Editing a nanobody against a Clostridium DUF6881 domain-containing protein

Target sequence: MEYVKYIWIHNFEDEPILIYSELDKERNETRKVEFYKNGKTGCATDRMKHHTFLGLEPMPSIEQINEFEEFFAIPISNEEFEIVWKENAQKIIEKVHQE

Starting nanobody (VHH) sequence: QVQLVESGGGLVQAGDSLRLSCAASGRTSSIYLMAWFRQAPGKEREFVAAINRSGGRKYYADSVRGRFTISKDNAKNTVNLRMNSLKSEDTAIYYCAASVDRTSFLFRFPEQYDYWGQGTQVTVSS

The site on this Clostridium protein combined strand residues Tyr6, Trp8, Ile19 and Phe71, helical Gln64 and Ile65, and loops bearing Phe12, Phe53, Met59, Pro60 and Phe68. Around this nonpolar surface lay Lys32 and the acidic Asp14, Glu15, Glu29, Glu57 and Glu70. The starting nanobody met it mainly through CDR3, with help from CDR2.

All structures and binding effects described here, however plausible, were computed rather than measured. Numbering is sequential along each chain and follows no antibody scheme. Every edit was made in the nanobody, and each candidate was compared with the incumbent, the best design up to that point.

1. Carrying Thr103Asn, the modeled complex appeared more stable than the starting one. In CDR3, the threonine had only grazed target Lys32, Leu54 and Gly55, whereas the asparagine hydrogen-bonded to target Glu29 and Lys32. An amide can both donate and accept hydrogen bonds, which probably suited these oppositely charged neighbors. This candidate became the incumbent.

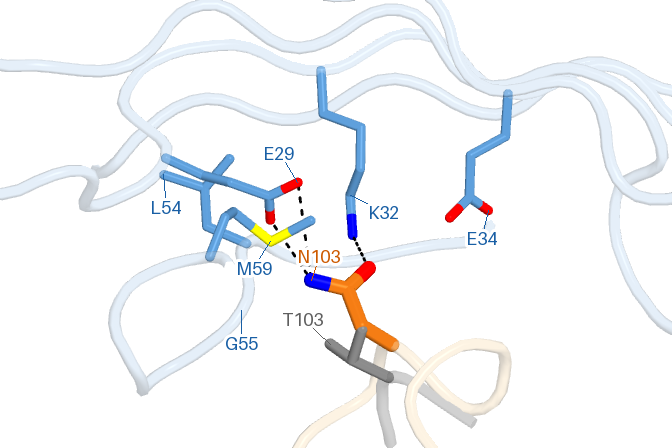
Thr103Asn beside target Glu29 and Lys32, with the old side chain in gray, the new one in orange and target residues in blue. These views use one predicted model apiece and draw its polar contacts as dashes; the text follows the consensus of the predictions, so the two can differ.

2. Given Lys58Asp, the model expected essentially unaltered binding. This CDR2 lysine had made no lasting contact, and the aspartate merely brushed target Phe12. The position seemed too peripheral for even a charge reversal to matter, and the incumbent stayed.

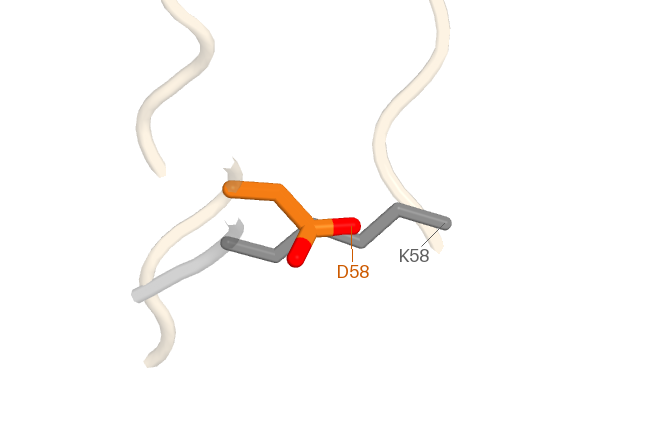
Lys58Asp, with no target residue near enough to be drawn.

3. When Tyr32Leu/Arg57Tyr was modeled, the complex was stabilized. In CDR1, Leu32 rested against target Phe53, where the tyrosine had found no steady partner. In CDR2, Tyr57 gave up the arginine's salt bridge to target Asp14 but lay against His10 and Phe12. Nearby, binder Asn52 and Ser54 gained hydrogen bonds to target Glu15 and Asp14, respectively, while binder Tyr59 lost its hold on Phe12 and Glu15. Added nonpolar contact may have helped, though neither edit could be credited alone. Both were carried forward.

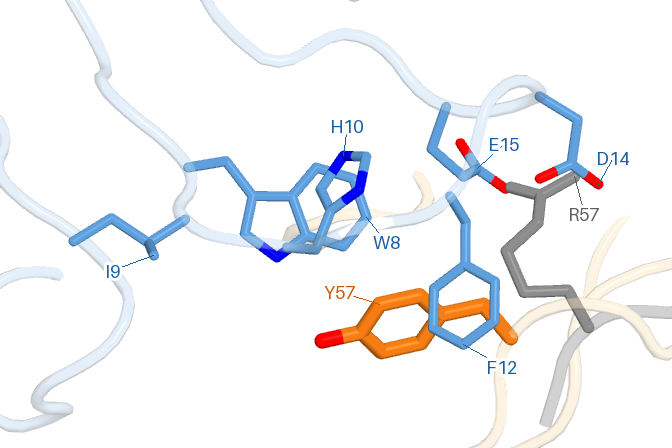
Arg57Tyr with target His10, Phe12, Asp14 and Glu15.

4. With Ser54Tyr/Phe107Tyr, the predicted complex appeared about as stable as the incumbent's. At CDR2 position 54, the tyrosine lost the serine's hydrogen bond to target Asp14 and found no replacement. In CDR3, Phe107 had lain against target Phe71, whereas Tyr107 met Trp8 and Glu70 and hydrogen-bonded to the latter. A loss and a gain may have canceled, and neither edit was kept.

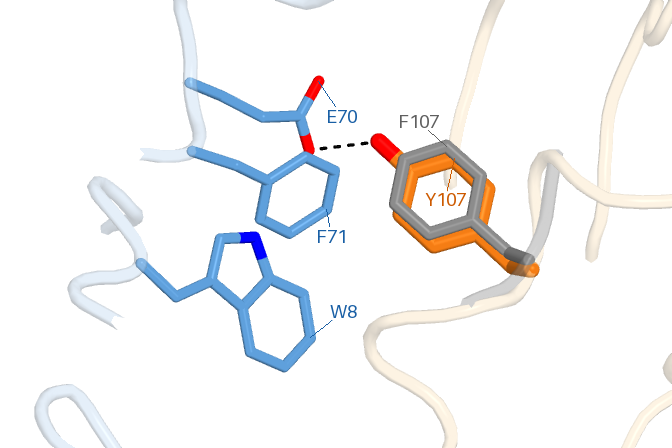
Phe107Tyr with target Trp8, Glu70 and Phe71.

5. Given Leu32Phe, the model expected improved binding. Both side chains contacted target Phe53, and a second aromatic ring may have fitted it better than the branched leucine did. The contacts did not fully explain the gain, since binder Arg102 lost its links to target Glu34 and Thr52, and binder Leu106 left Ile65. Phe32 joined the incumbent.

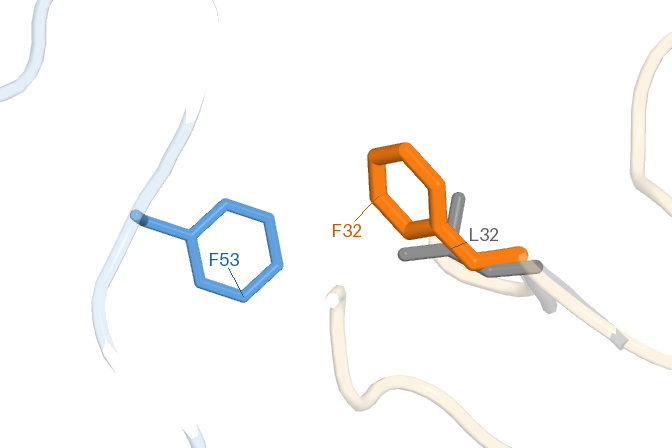
Leu32Phe next to target Phe53.

6. When Gly55Ser was modeled, the complex was destabilized. Neither residue at this CDR2 position held the target, so any effect was presumably indirect. Binder Phe32 left target Phe53, and binder Asn52 and Ser54 lost their hydrogen bonds to Asp14, although binder Tyr57 and Tyr59 gained contacts. Glycine permits backbone angles that serine disfavors, so the loop may have shifted unfavorably in this background. The edit was set aside.

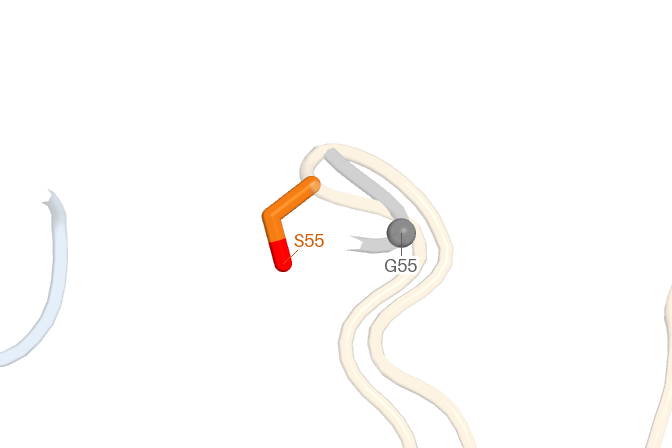
Gly55Ser, with no target residue within drawing distance.

7. Carrying Ser54Thr/Leu106Ile, the modeled complex appeared far less stable than the incumbent's. Thr54 preserved the hydrogen bond to target Asp14. In CDR3, however, Leu106 had covered target Met59 and Pro60, and isoleucine retained only Pro60. Branching closer to the backbone may have spoiled the fit to Met59, though the edits were not tested separately. Both were dropped.

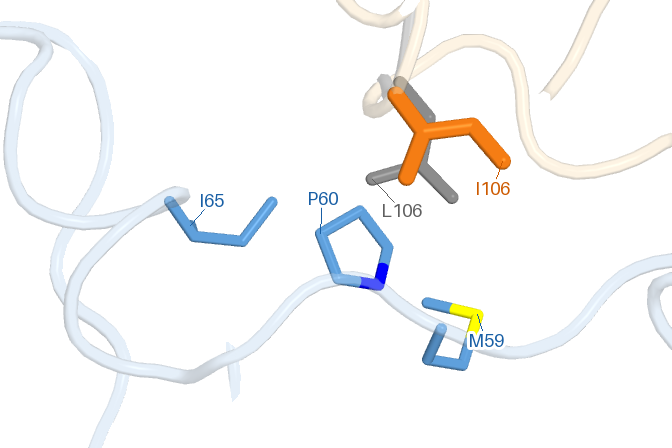
Leu106Ile with target Met59, Pro60 and Ile65.

8. Given Tyr57Asn/Glu111Gly/Gln112Leu, the model expected stronger binding. Asn57 gave up the tyrosine's contact with target Trp8, kept Phe12 and hydrogen-bonded to Asp14. Binder Tyr59 recovered Phe12 and Glu15, while binder Asn52 and Ser54 lost their hydrogen bonds to that acidic loop. In CDR3, position 111 only skimmed target Glu57 before and after, and Leu112 lost the glutamine's faint contact with it. Both the reorganized CDR2 and the removal of a negative charge near Glu57 were plausible causes. All three edits entered the incumbent.

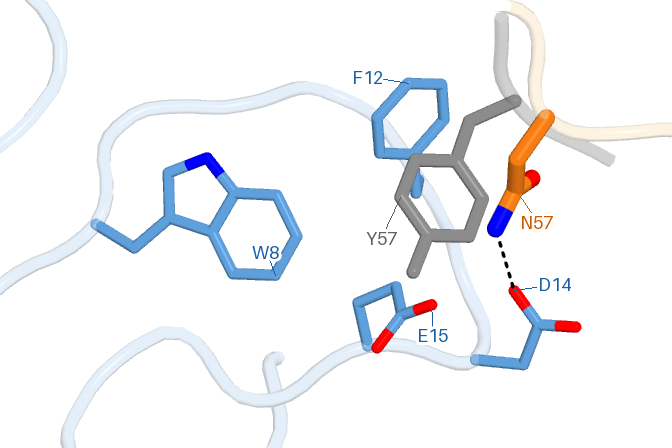
Tyr57Asn with target Trp8, Phe12, Asp14 and Glu15.

9. When Gly55Ser/Phe107Tyr was modeled, the complex was stabilized. Tyr107 again exchanged target Phe71 for Trp8 and a hydrogen bond to Glu70, and this time binder Arg108 and Phe109 took up contact with Phe71. Ser55 just reached target Asp14, and binder Asn57 gained a hydrogen bond to Glu15. These changes apparently outweighed the loss of binder Phe32's contact with target Phe53 and of binder Arg102's links to Glu15 and Tyr36. Both edits had been passed over earlier, suggesting that their value depended on the surrounding sequence. Both were now retained.

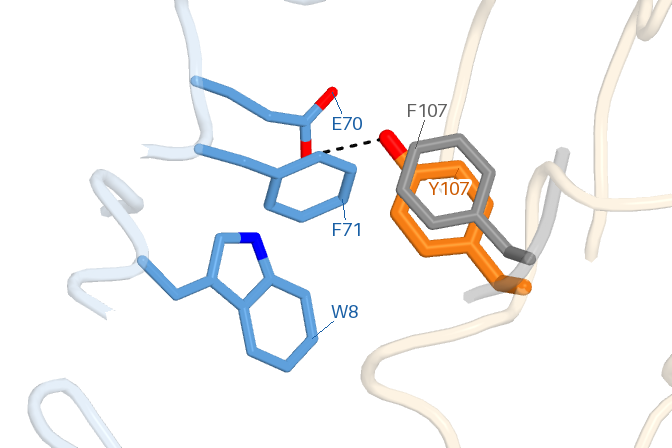
Phe107Tyr with target Trp8, Glu70 and Phe71.

10. With Val100Thr/Asn103Glu, the predicted complex appeared less stable than the incumbent's. CDR3 position 100 grazed target Leu56 with either side chain. Asn103 by now touched its neighbors only lightly, whereas Glu103 formed a salt bridge with target Lys32 but also sat close to Glu29 and Glu34. Repulsion from those acids probably cost more than the bridge supplied. The candidate was discarded.

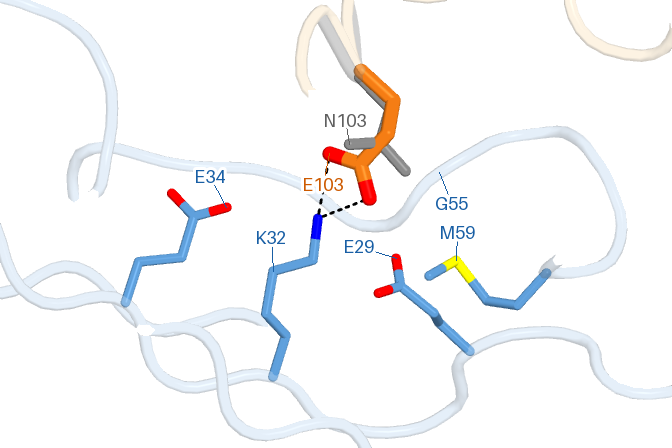
Asn103Glu among target Glu29, Lys32 and Glu34.

11. Given Leu106Asp/Tyr107Lys, the model expected greatly diminished binding. It could not place the nanobody reliably, so the new contacts were unknown. Leu106 had covered target Met59 and Pro60, and Tyr107 had engaged Trp8 and Glu70. Burying charges against this largely nonpolar surface was likely costly, even with Glu70 available to the lysine. The incumbent stood.

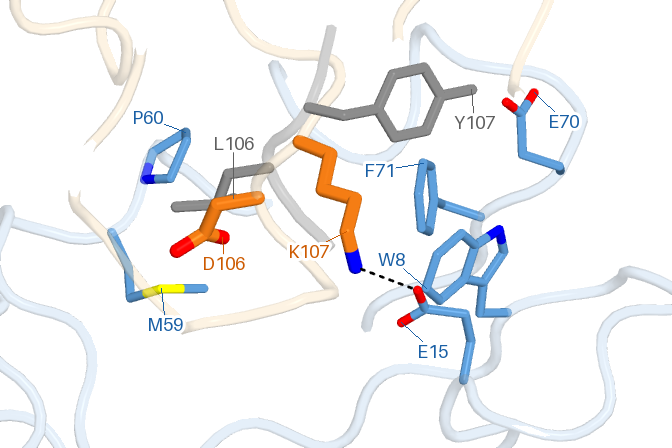
Leu106Asp/Tyr107Lys with target Trp8, Met59, Pro60 and Glu70.

12. When Val100Pro/Asp101Pro was modeled, the complex was severely destabilized. In CDR3, Asp101 had lain along target Gly55 and Leu56 and hydrogen-bonded to the backbone of Leu56 and Glu57. Pro101 only brushed target Phe53, and Pro100 lost the valine's light touch on Leu56. Binder Arg102 swung from Phe53 to a salt bridge with Glu57. Consecutive prolines probably reshaped the loop as well as removing its hydrogen bonds to the target backbone. Neither was kept.

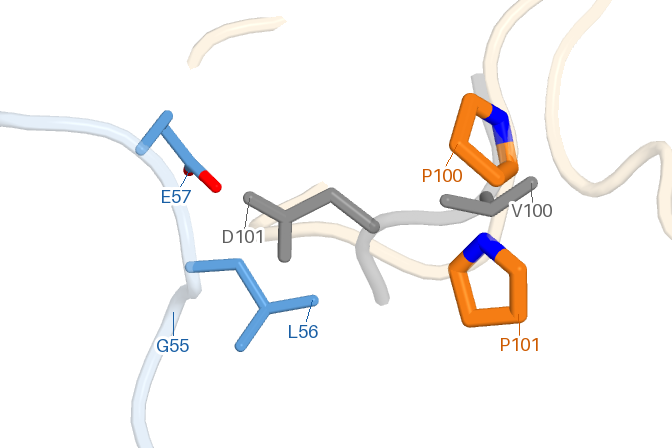
Val100Pro/Asp101Pro beside target Gly55, Leu56 and Glu57.

13. Carrying Arg102Ile/Phe109Trp, the modeled complex appeared less stable than the incumbent's. Both edits lay in CDR3. Ile102 still contacted target Phe53 but removed a positive charge facing an acidic target. Trp109 kept the phenylalanine's contacts with target Pro60, Ile65, Phe68 and Phe71 but lost Gln64, perhaps because the larger ring sat differently. Either edit could have been responsible, and both were rejected.

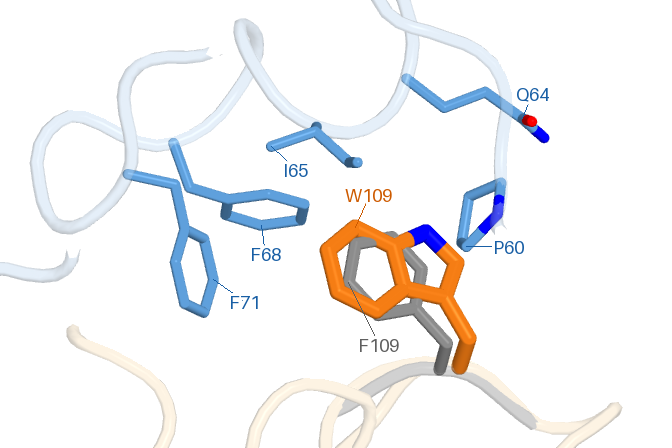
Phe109Trp with target Pro60, Gln64, Ile65, Phe68 and Phe71.

14. Given Phe105Tyr, the model expected much weaker binding. This CDR3 phenylalanine had nestled among target Tyr6, Trp8, Ile19, Met59, Ile65 and Phe71. The tyrosine hydrogen-bonded to target Glu29 but lost Tyr6 and Ile65, and binder Arg108 and Phe109 both left Phe71. The hydroxyl apparently displaced the ring in its hydrophobic pocket, and new hydrogen bonds, including those from binder Asn103 to target Glu29 and Lys32, did not compensate. Phe105 remained.

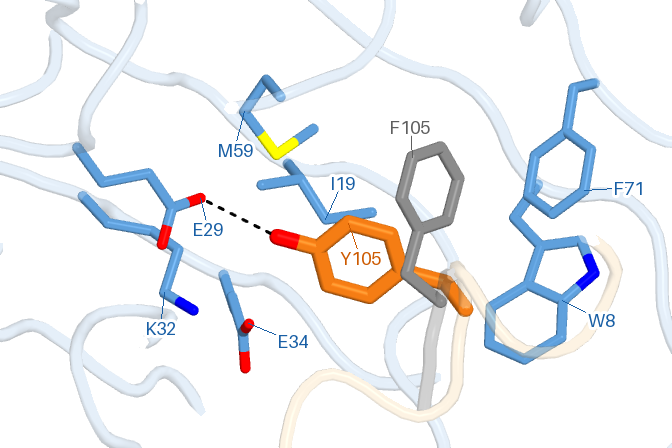
Phe105Tyr with target Trp8, Ile19, Glu29, Met59 and Phe71.

15. When Arg108Gln/Phe109Pro was modeled, the complex was sharply destabilized, and no dependable binding arrangement emerged. In CDR3, Arg108 had lain against target Phe68 and Phe71 while forming a salt bridge with Glu70, and Phe109 had spanned the patch from Pro60 to Phe71. Glutamine lacks the charge, and proline lacks the aromatic ring and restricts the backbone, so two supports were probably lost together. The candidate was not retained.

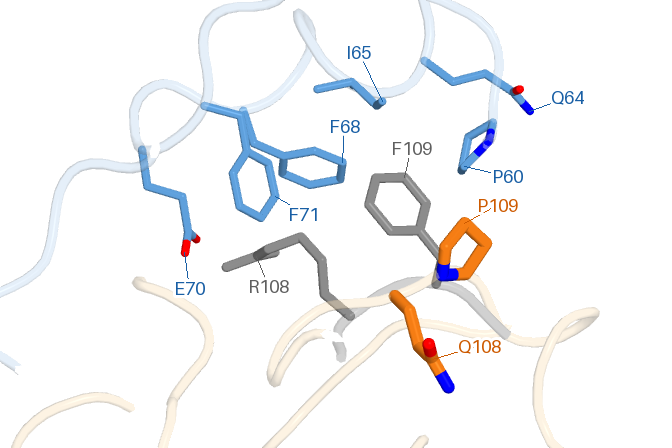
Arg108Gln/Phe109Pro laid onto the earlier design's pose, near target Pro60, Ile65, Phe68, Glu70 and Phe71.

16. With Asp101Tyr, the predicted complex appeared far less stable than the incumbent's. The tyrosine rested against target Leu56 and Glu57 but lost the aspartate's hydrogen bonds to their backbone and its contact with target Gly55. Binder Phe109 also left target Phe71. As with proline here, the result suggested that the backbone hydrogen bonds anchored CDR3, and added bulk could not replace them. Asp101 was kept.

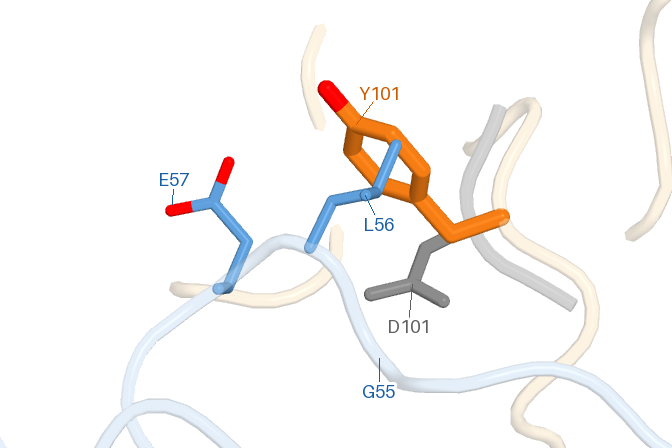
Asp101Tyr beside target Gly55, Leu56 and Glu57.

The best design overall was candidate 9, which differed from the start by Tyr32Phe/Gly55Ser/Arg57Asn/Thr103Asn/Phe107Tyr/Glu111Gly/Gln112Leu. It was predicted to bind far better than the starting nanobody, and its interface was modeled with confidence.

Final sequence: QVQLVESGGGLVQAGDSLRLSCAASGRTSSIFLMAWFRQAPGKEREFVAAINRSSGNKYYADSVRGRFTISKDNAKNTVNLRMNSLKSEDTAIYYCAASVDRNSFLYRFPGLYDYWGQGTQVTVSS

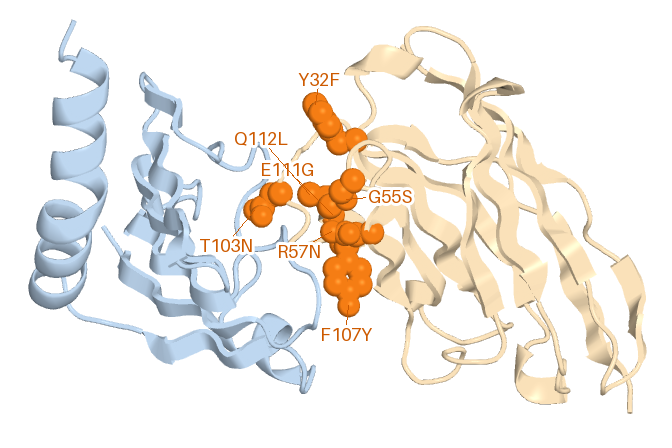
The whole final complex, with the target in pale blue, the nanobody in pale orange and side chains that differ from the start as orange spheres.

The predictions favored a binder whose CDR3 fitted the target's nonpolar surface closely: Phe105 in the pocket around Trp8 and Ile19, Leu106 over Met59 and Pro60, and Phe109 against Ile65, Phe68 and Phe71. At the edges, they favored small, hydrogen-bonding Asp101 along the target backbone, Arg102 against Phe53, and Tyr107 and Arg108 pairing nonpolar contact with bonds to Glu70. Binder Asn57, Tyr59 and Ser104 supplied hydrogen-bond donors for the target's Asp14–Glu15 loop. Neutral Asn103 suited the mixed charges it faced, and phenylalanine was preferred to leucine at binder position 32, although its target contact did not persist.

The predictions disfavored a hydroxyl at binder position 105 and a bulky ring at 101. Less certainly, because these edits came in pairs, they also disfavored an acid at 103, charges at 106 and 107, altered shapes at 106 and 109, loss of the arginines at 102 and 108, and prolines in the contacting stretch of CDR3. A new hydrogen bond or salt bridge was no guarantee of a predicted gain when it disturbed the nonpolar fit or brought like charges together.